# Variants of a nanobody against an iron-molybdenum cofactor biosynthesis domain protein

The target was a dinitrogenase iron-molybdenum cofactor biosynthesis domain-containing protein from Bacillaceae.

Target sequence: MIIAMVLGEKETIVPIIEGKVIRLYDVKSGDVQDFENPALKVDTGKRGAVIKWLNERGVHILCSPPSMLCELSYETAKQANFRYYRVQKNTPFFSVKQELASNQLELTEALPKNEIEPSLIPKVSK

Starting nanobody sequence: QWQLVESGGGLVQAGGSLRLSCTASGFTFSKLIMGWYRQTAGNEREWVAAIQIHGRTYYADSVKGRFTISRDNAKNTVYLQMNSLKPEDTAVYYCAAVTLSPSNLFEYEVYWGQGTPVTVSS

In silico complex, binder last:
């Protein structure tokens, strides 16, 4: 079972648009693989780009703080059968490992609506 | 085949009110982000208001406090209630829908209505 997360400073779990590193954590082996966050390589659709990148790698479990996904990227993730471990923003990765090892977390298929960001709306153009 | 059909435009005096409607067909309406835009002759289309899939609303500064966007998913309809209208609100108003591409889950598509004209006389 491989869990994806985006990391901020001191290996804390942050929303997609706030971190430079995406981590793939293999729960069985304990191995981690770190990559540059794909959101850094696009100007628009940052969250959707990460969902696409994970789907291409067969990774469908996301460690999700509030504001991880927006309305459109959440729909993309649902159609790609993503599931979630919900955490608070800035939770240390170490704490997530402990909770997983003790079976204190449950996979969910849904995120609370108040934790989903608005999707990009086209701006006034001059 | 999909359709977005605006209605409710017309002539109104300054200080008056109008309610625009946009009825969508050929979509899963509850998965649409809906918006209103407006355009005057010789200018680019400008954003006015939007309502997200889960109902949160956003407005351009020029219409805050005067315009209200709402949706009725049972009727596949989005509304724009326009109060305290000014001559500068005169434009063709367009309904827009944003959703996932049916052919590619990782792409978004924008769909436009044909527009309903609004004239605010002084």
């Amino acid at each position: 079972m491989i869990i994806a997360m985006v990391l901020g400073e001191k290996e804390t779990i942050v929303p997609i648009i706030e971190g430079k590193v995406i981590r793939l954590y293999d729960v069985k082996s304990g191995d981690v693989q770190d990559f540059e966050n794909p959101a850094l390589k696009v100007d628009t659709g940052k969250r959707g780009a990460v969902i696409k990148w994970l789907n291409e790698r067969g990774v469908h479990i996301l460690c999700s703080p509030p504001s991880m996904l927006c309305e459109l990227s959440y729909e993309t993730a649902k159609q790609a059968n993503f599931r979630y471990y919900r955490v608070q923003k800035n939770t240390p990765f170490f704490s997530v490992k402990q909770e997983l090892a003790s079976n204190q977390l449950e996979l969910t298929e849904a995120l609370p609506k108040n934790e989903i960001e608005p999707s990009l709306i086209p701006k006034v153009s001059k | 085949q999909w359709q977005l059909v605006e209605s409710g435009g017309g002539l109104v005096q300054a200080g008056g009110s109008l309610r625009l409607s946009c009825t969508a067909s050929g979509f899963t309406f509850s998965k649409l982000i809906m918006g209103w835009y407006r355009q005057t002759a010789g200018n680019e289309r400008e954003w006015v208001a939007a309502i997200q899939i889960h109902g949160r609303t956003y407005y351009a500064d020029s219409v805050k406090g005067r315009f209200t966007i709402s949706r009725d998913n049972a009727k596949n309809t989005v509304y724009l209630q326009m109060n305290s209208l000014k001559p500068e609100d005169t434009a063709v108003y367009y309904c827009a829908a944003v959703t996932l591409s049916p052919s590619n889950l990782f792409e978004y598509e924008v769909y436009w209505g044909q527009g309903t004209p609004v004239t605010v006389s002084s």

All structures and effects on binding were computed rather than measured, each outcome reflecting how a structure prediction model judged the interface.

## CDR2 and the CDR3 aromatic contact

The first step, I53S, altered CDR2 of the binder, where Ile53 lay against target Glu71 and hydrogen-bonded to it through the backbone. The variant was predicted to be a poorer binder than the parent sequence, the best design up to that point. It could not be placed reliably on the target, but a small polar serine probably gave up useful packing.

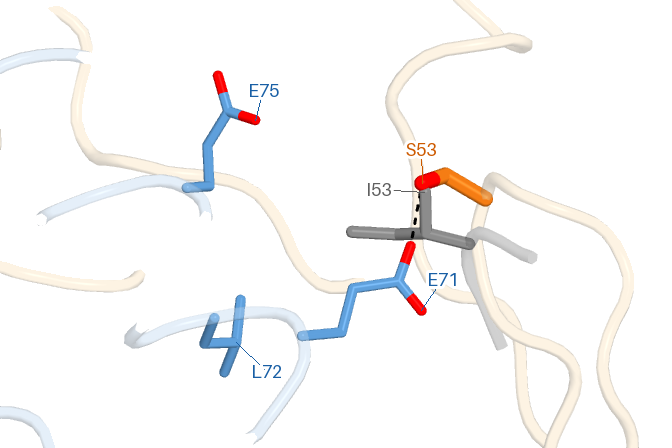
I53S beside target Glu71, Leu72 and Glu75, with the old side chain in gray, the new one in orange and target residues in blue. Throughout, dashed lines are the polar contacts of just the one model drawn; some don't hold up in repeat predictions, and the text doesn't count them.

In CDR3, F106Y added a hydroxyl to a ring that rested on target Ile51, Lys52, Asn55 and Thr76. For predicted binding, the mutation was essentially inconsequential, and Phe106 was retained. Tyrosine kept most of the packing and hydrogen-bonded to target Asn55, a gain possibly offset by the loss of the bond from binder Arg56 to the backbone of target Ile116.

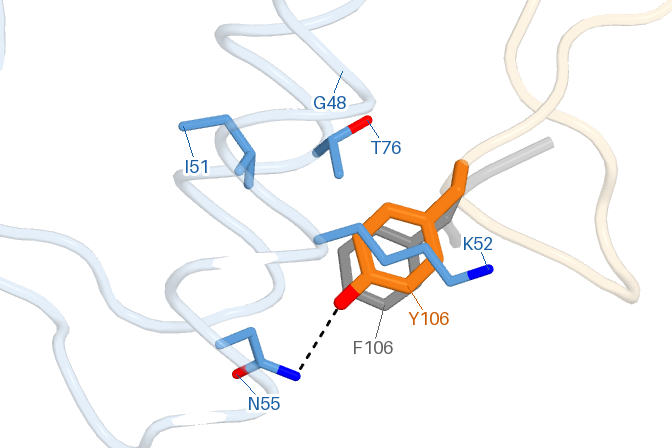
F106Y among target Ile51, Lys52, Asn55 and Thr76.

Q52N shortened binder Gln52, a CDR2 residue that touched target Glu71 and Pro118 and hydrogen-bonded to the backbone of target Ser119. The computed outcome was a less stable complex. No dependable binding geometry emerged, though the shorter amide may have been unable to reach that backbone.

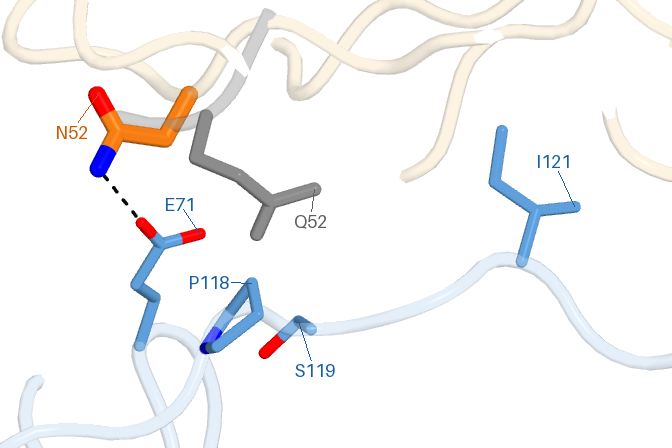
Q52N with target Glu71, Pro118, Ser119 and Ile121.

I53W replaced the binder isoleucine lying against target Glu71 with a bulky indole. This variant was expected to bind less well than the parent sequence. Its placement was uncertain, but together with the serine result it suggested that the position tolerated only a narrow range of shapes.

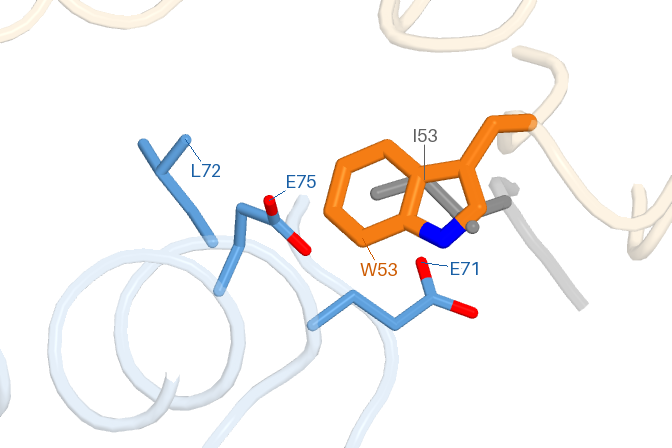
I53W near target Glu71, Leu72 and Glu75.

The neighbouring mutation, H54F, removed a histidine that contacted target Glu71 and Lys113 and made a backbone hydrogen bond to the glutamate. It was highly beneficial for predicted binding and entered the parent sequence. Phe54 preserved those interactions and also reached target Tyr74 and Ile116, whose largely nonpolar surfaces probably suited a phenyl ring better than a polar imidazole. Elsewhere, binder Lys31 gained a salt bridge with target Glu75 and binder Glu44 met target Val124, while binder Leu105 lost contact with target Gln79.

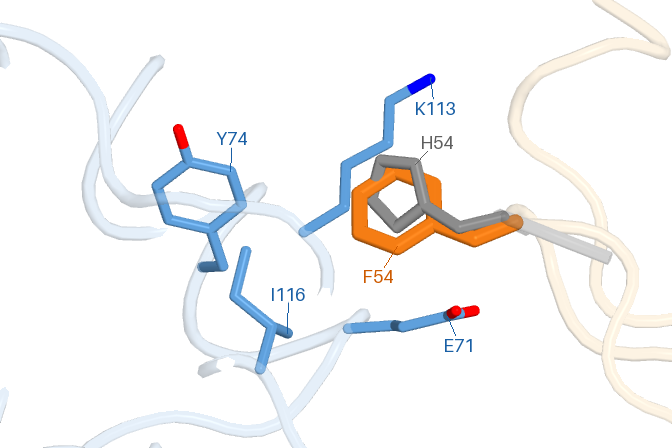
H54F among target Glu71, Tyr74, Lys113 and Ile116.

On this background, Q52W replaced the binder glutamine that touched target Pro118 and bonded to the backbone of target Ser119. The mutation was predicted to destabilize the complex severely. The binder's position was left unresolved; plausibly, the indole was too large for the site and could not reproduce the hydrogen bond.

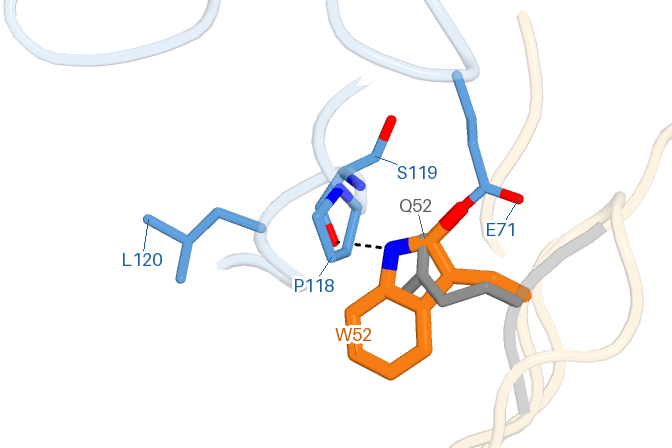
Q52W with target Glu71, Pro118, Ser119 and Leu120.

## CDR1 and CDR3 along the target helix

K31D reversed the charge of the CDR1 lysine that lay against target Glu75 and formed a salt bridge with it. The prediction was for a poorer binder than the parent sequence. Asp31 placed one carboxylate close to another, presumably turning attraction into repulsion.

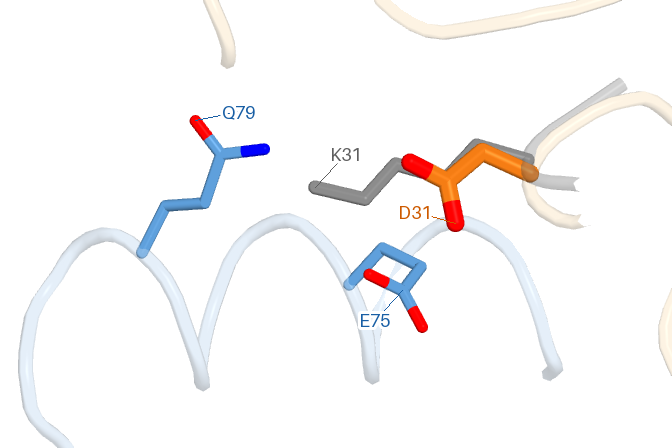
K31D facing target Glu75 and Gln79.

Also in CDR1, I33L moved the branch point of a side chain in contact with target Leu72. For modelled binding, this step was very harmful. Leu33 kept that contact and added target Ser119 and Ile121, but the framework's hold on the target's C-terminal tail changed. Binder Tyr37 and Glu44 lost packing against target Pro122 and Val124, respectively, and binder Arg45 lost a backbone hydrogen bond with target Ser125, although binder Trp112 now met target Val124. Leucine may have made its extra contacts at the cost of displacing the tail.

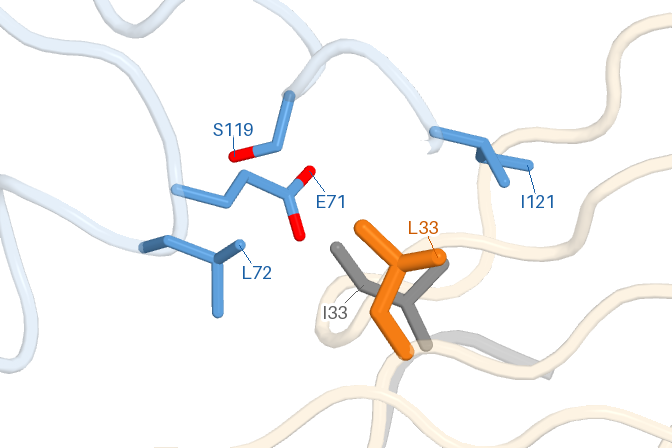
I33L with target Glu71, Leu72, Ser119 and Ile121.

T99L enlarged a CDR3 threonine that only grazed target Leu72. The computed outcome was a destabilized complex. Leu99 found no consistent partner on the target, and binder Tyr37 again lost its packing against target Pro122, so the added bulk may have disturbed the fit indirectly.

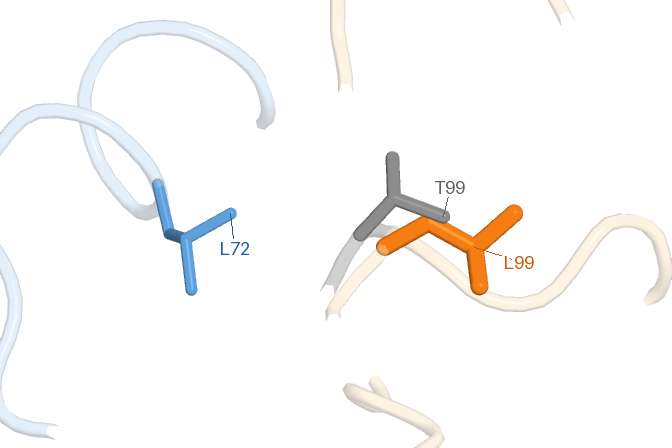
T99L near target Leu72.

## CDR2 between the target helix and loop

Y58A removed a CDR2 aromatic ring that rested on target Pro118. The variant was predicted to be a better binder than the parent sequence, and the mutation was carried forward alongside H54F. Ala58 made no persistent contact with the target, so the contacts did not explain the gain.

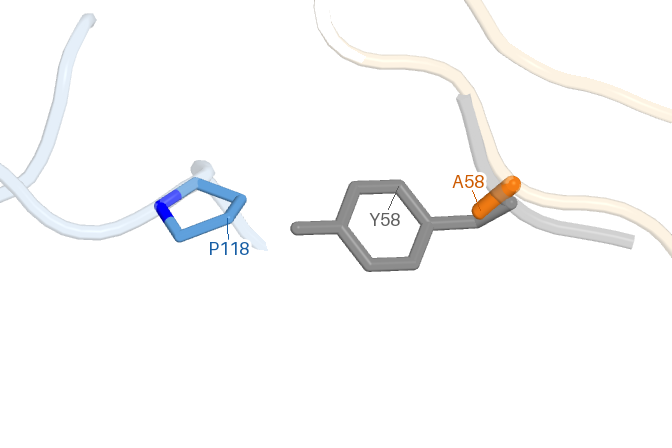
Y58A beside target Pro118.

I53L exchanged the binder isoleucine at target Glu71 for its isomer. The step was harmful to predicted binding. Leu53 maintained both the packing and the backbone hydrogen bond, but target Ile121 lost contact with binder Trp47 and Ala50 and met binder Ile33 instead. The β-branched isoleucine may have helped to set the conformation of CDR2.

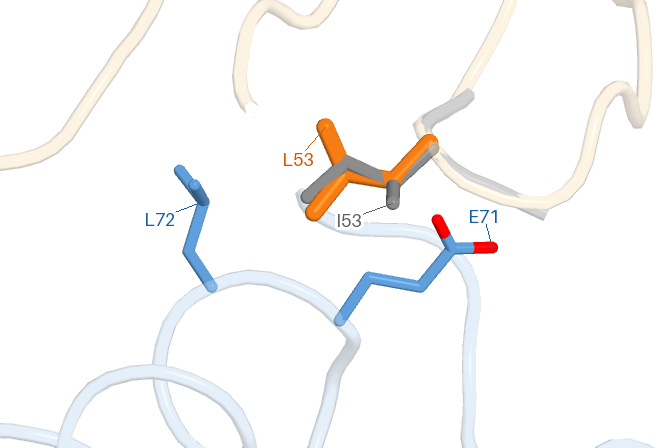
I53L with target Glu71 and Leu72.

Q52N was then repeated with Phe54 and Ala58 in the binder, where the glutamine touched target Glu71 and Pro118 and bonded to the backbone of target Ser119. The modelled complex was greatly destabilized. Once more no reliable arrangement was found, which suggested that the retained mutations could not compensate for the shorter side chain.

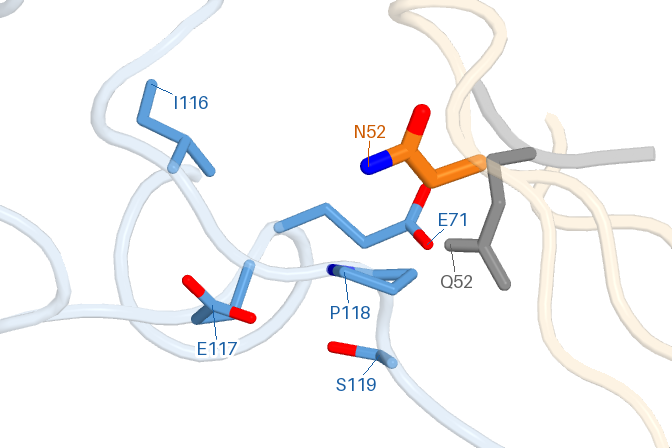
Q52N with target Glu71, Ile116, Glu117, Pro118 and Ser119.

## Contacts around target Glu71, Leu72 and Glu75

K31N put a neutral amide in place of the binder lysine paired with target Glu75. This variant was expected to bind more weakly than the parent sequence. Asn31 had no lasting target contact, target Ile121 changed partners as it had with I53L, and binder Leu105 regained target Gln79. Since both neutral and acidic replacements fared worse, the salt bridge itself probably contributed.

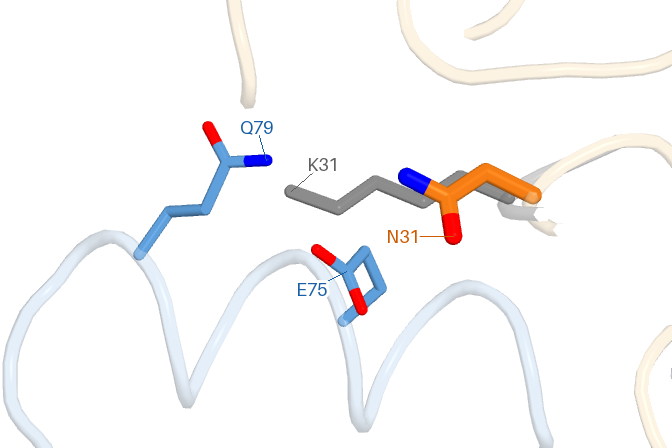
K31N facing target Glu75 and Gln79.

I33V trimmed one carbon from the binder side chain that met target Leu72. For computed binding, the mutation was detrimental. Val33 still touched the same leucine, so the contacts offered no clear cause, though the smaller residue may have filled the space less completely.

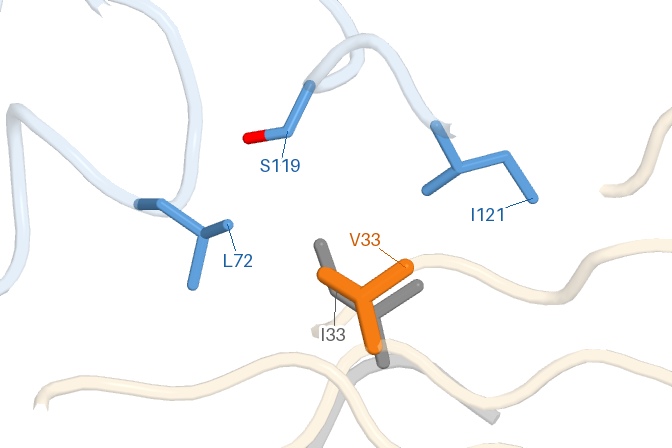
I33V with target Leu72, Ser119 and Ile121.

I53K introduced a positive charge where binder Ile53 lay against target Glu71. The predicted outcome was a much less stable complex. Lys53 kept the interactions with that glutamate and formed a salt bridge with target Glu75, but binder Lys31 lost its own bridge to the same residue. Packing also shifted, with binder Tyr37 and Val98 meeting target Ile121 and binder Glu44 leaving target Val124. The new ion pair appeared merely to replace an existing one while sacrificing the shape of isoleucine.

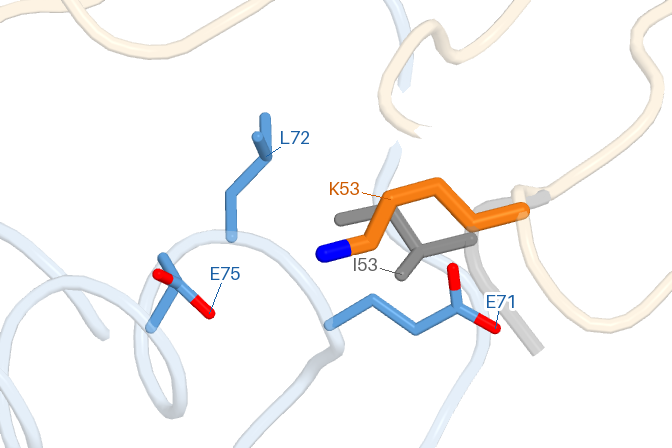
I53K near target Glu71, Leu72 and Glu75.

Q52L substituted a nonpolar side chain for the binder glutamine that contacted target Glu71, Pro118 and the Ser119 backbone. The variant was predicted to be a far poorer binder than the parent sequence. Leu52 lay against target Glu71, Pro118 and Ile121 but lacked the hydrogen bond, and binder Arg45 lost contact with target Ser125. Hydrophobic packing apparently could not stand in for the polar interaction.

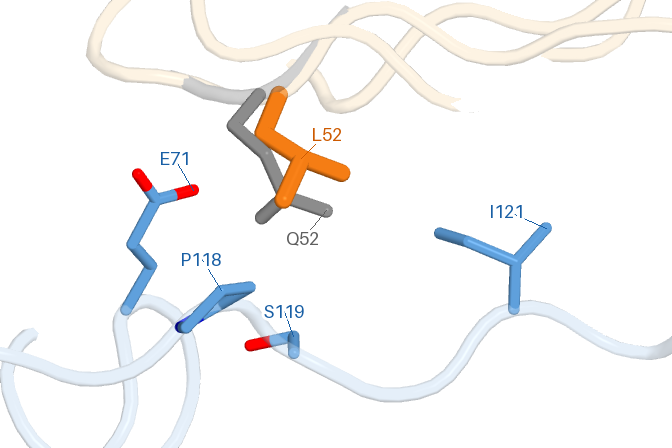
Q52L with target Glu71, Pro118, Ser119 and Ile121.

T99G removed the CDR3 side chain at a position in marginal contact with target Leu72. It was beneficial for predicted binding and was retained. Gly99 still only brushed that leucine, while binder Ile33 gained contact with target Ile121. Given the opposite result with T99L, reduced bulk or greater backbone freedom may have allowed CDR3 to settle more favorably.

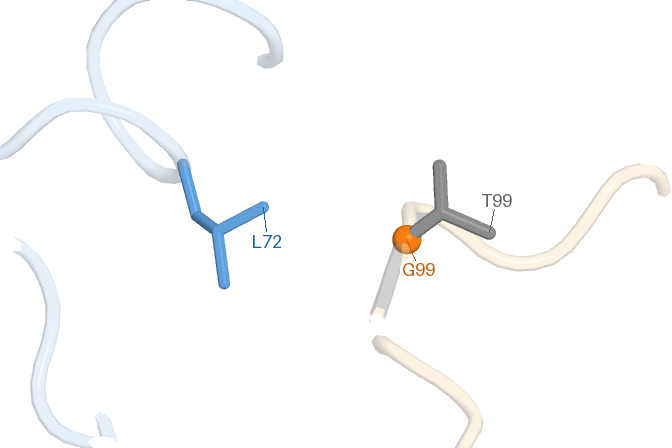
T99G near target Leu72.

## The interface as a whole

The highest-ranked design carried H54F, Y58A and T99G, and was predicted to bind far better than the starting nanobody.

Final sequence: QWQLVESGGGLVQAGGSLRLSCTASGFTFSKLIMGWYRQTAGNEREWVAAIQIFGRTAYADSVKGRFTISRDNAKNTVYLQMNSLKPEDTAVYYCAAVGLSPSNLFEYEVYWGQGTPVTVSS

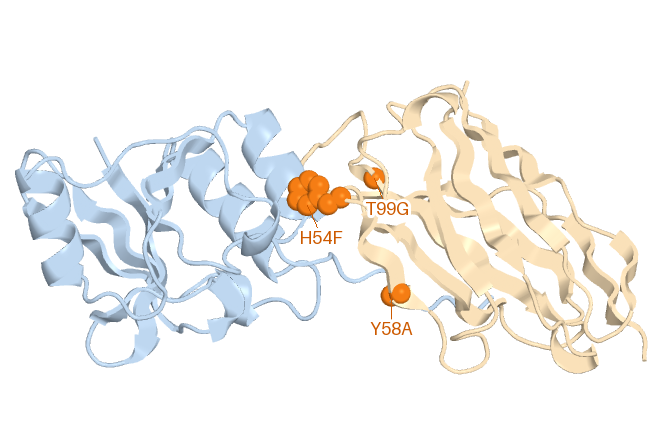
The final complex, with the target in pale blue, the binder in pale orange and the side chains that differ from the start as orange spheres.

The predictions favored a binder whose CDR2 spanned the target helix at Glu71 and the target loop from Ile116 to Ile121. Within CDR2, they preferred glutamine at position 52, able to hydrogen-bond to the backbone of target Ser119, β-branched isoleucine at 53, and a nonpolar aromatic ring at 54 against target Tyr74, Lys113 and Ile116. In CDR1, they favored a positive charge at 31 opposite target Glu75 and isoleucine at 33 against target Leu72. Binder position 106 accepted phenylalanine or tyrosine about equally, and small residues were preferred at 58 and 99.

The changes to avoid, by the same predictions, were shortening, enlarging or removing the amide side chain at binder position 52, making even conservative substitutions at 33 or 53, losing or competing with the Lys31 salt bridge, and adding bulk at 99. Several lower-ranked variants gained local contacts while losing framework contacts with the target's tail, so a new contact was not in itself a sign of stronger predicted binding.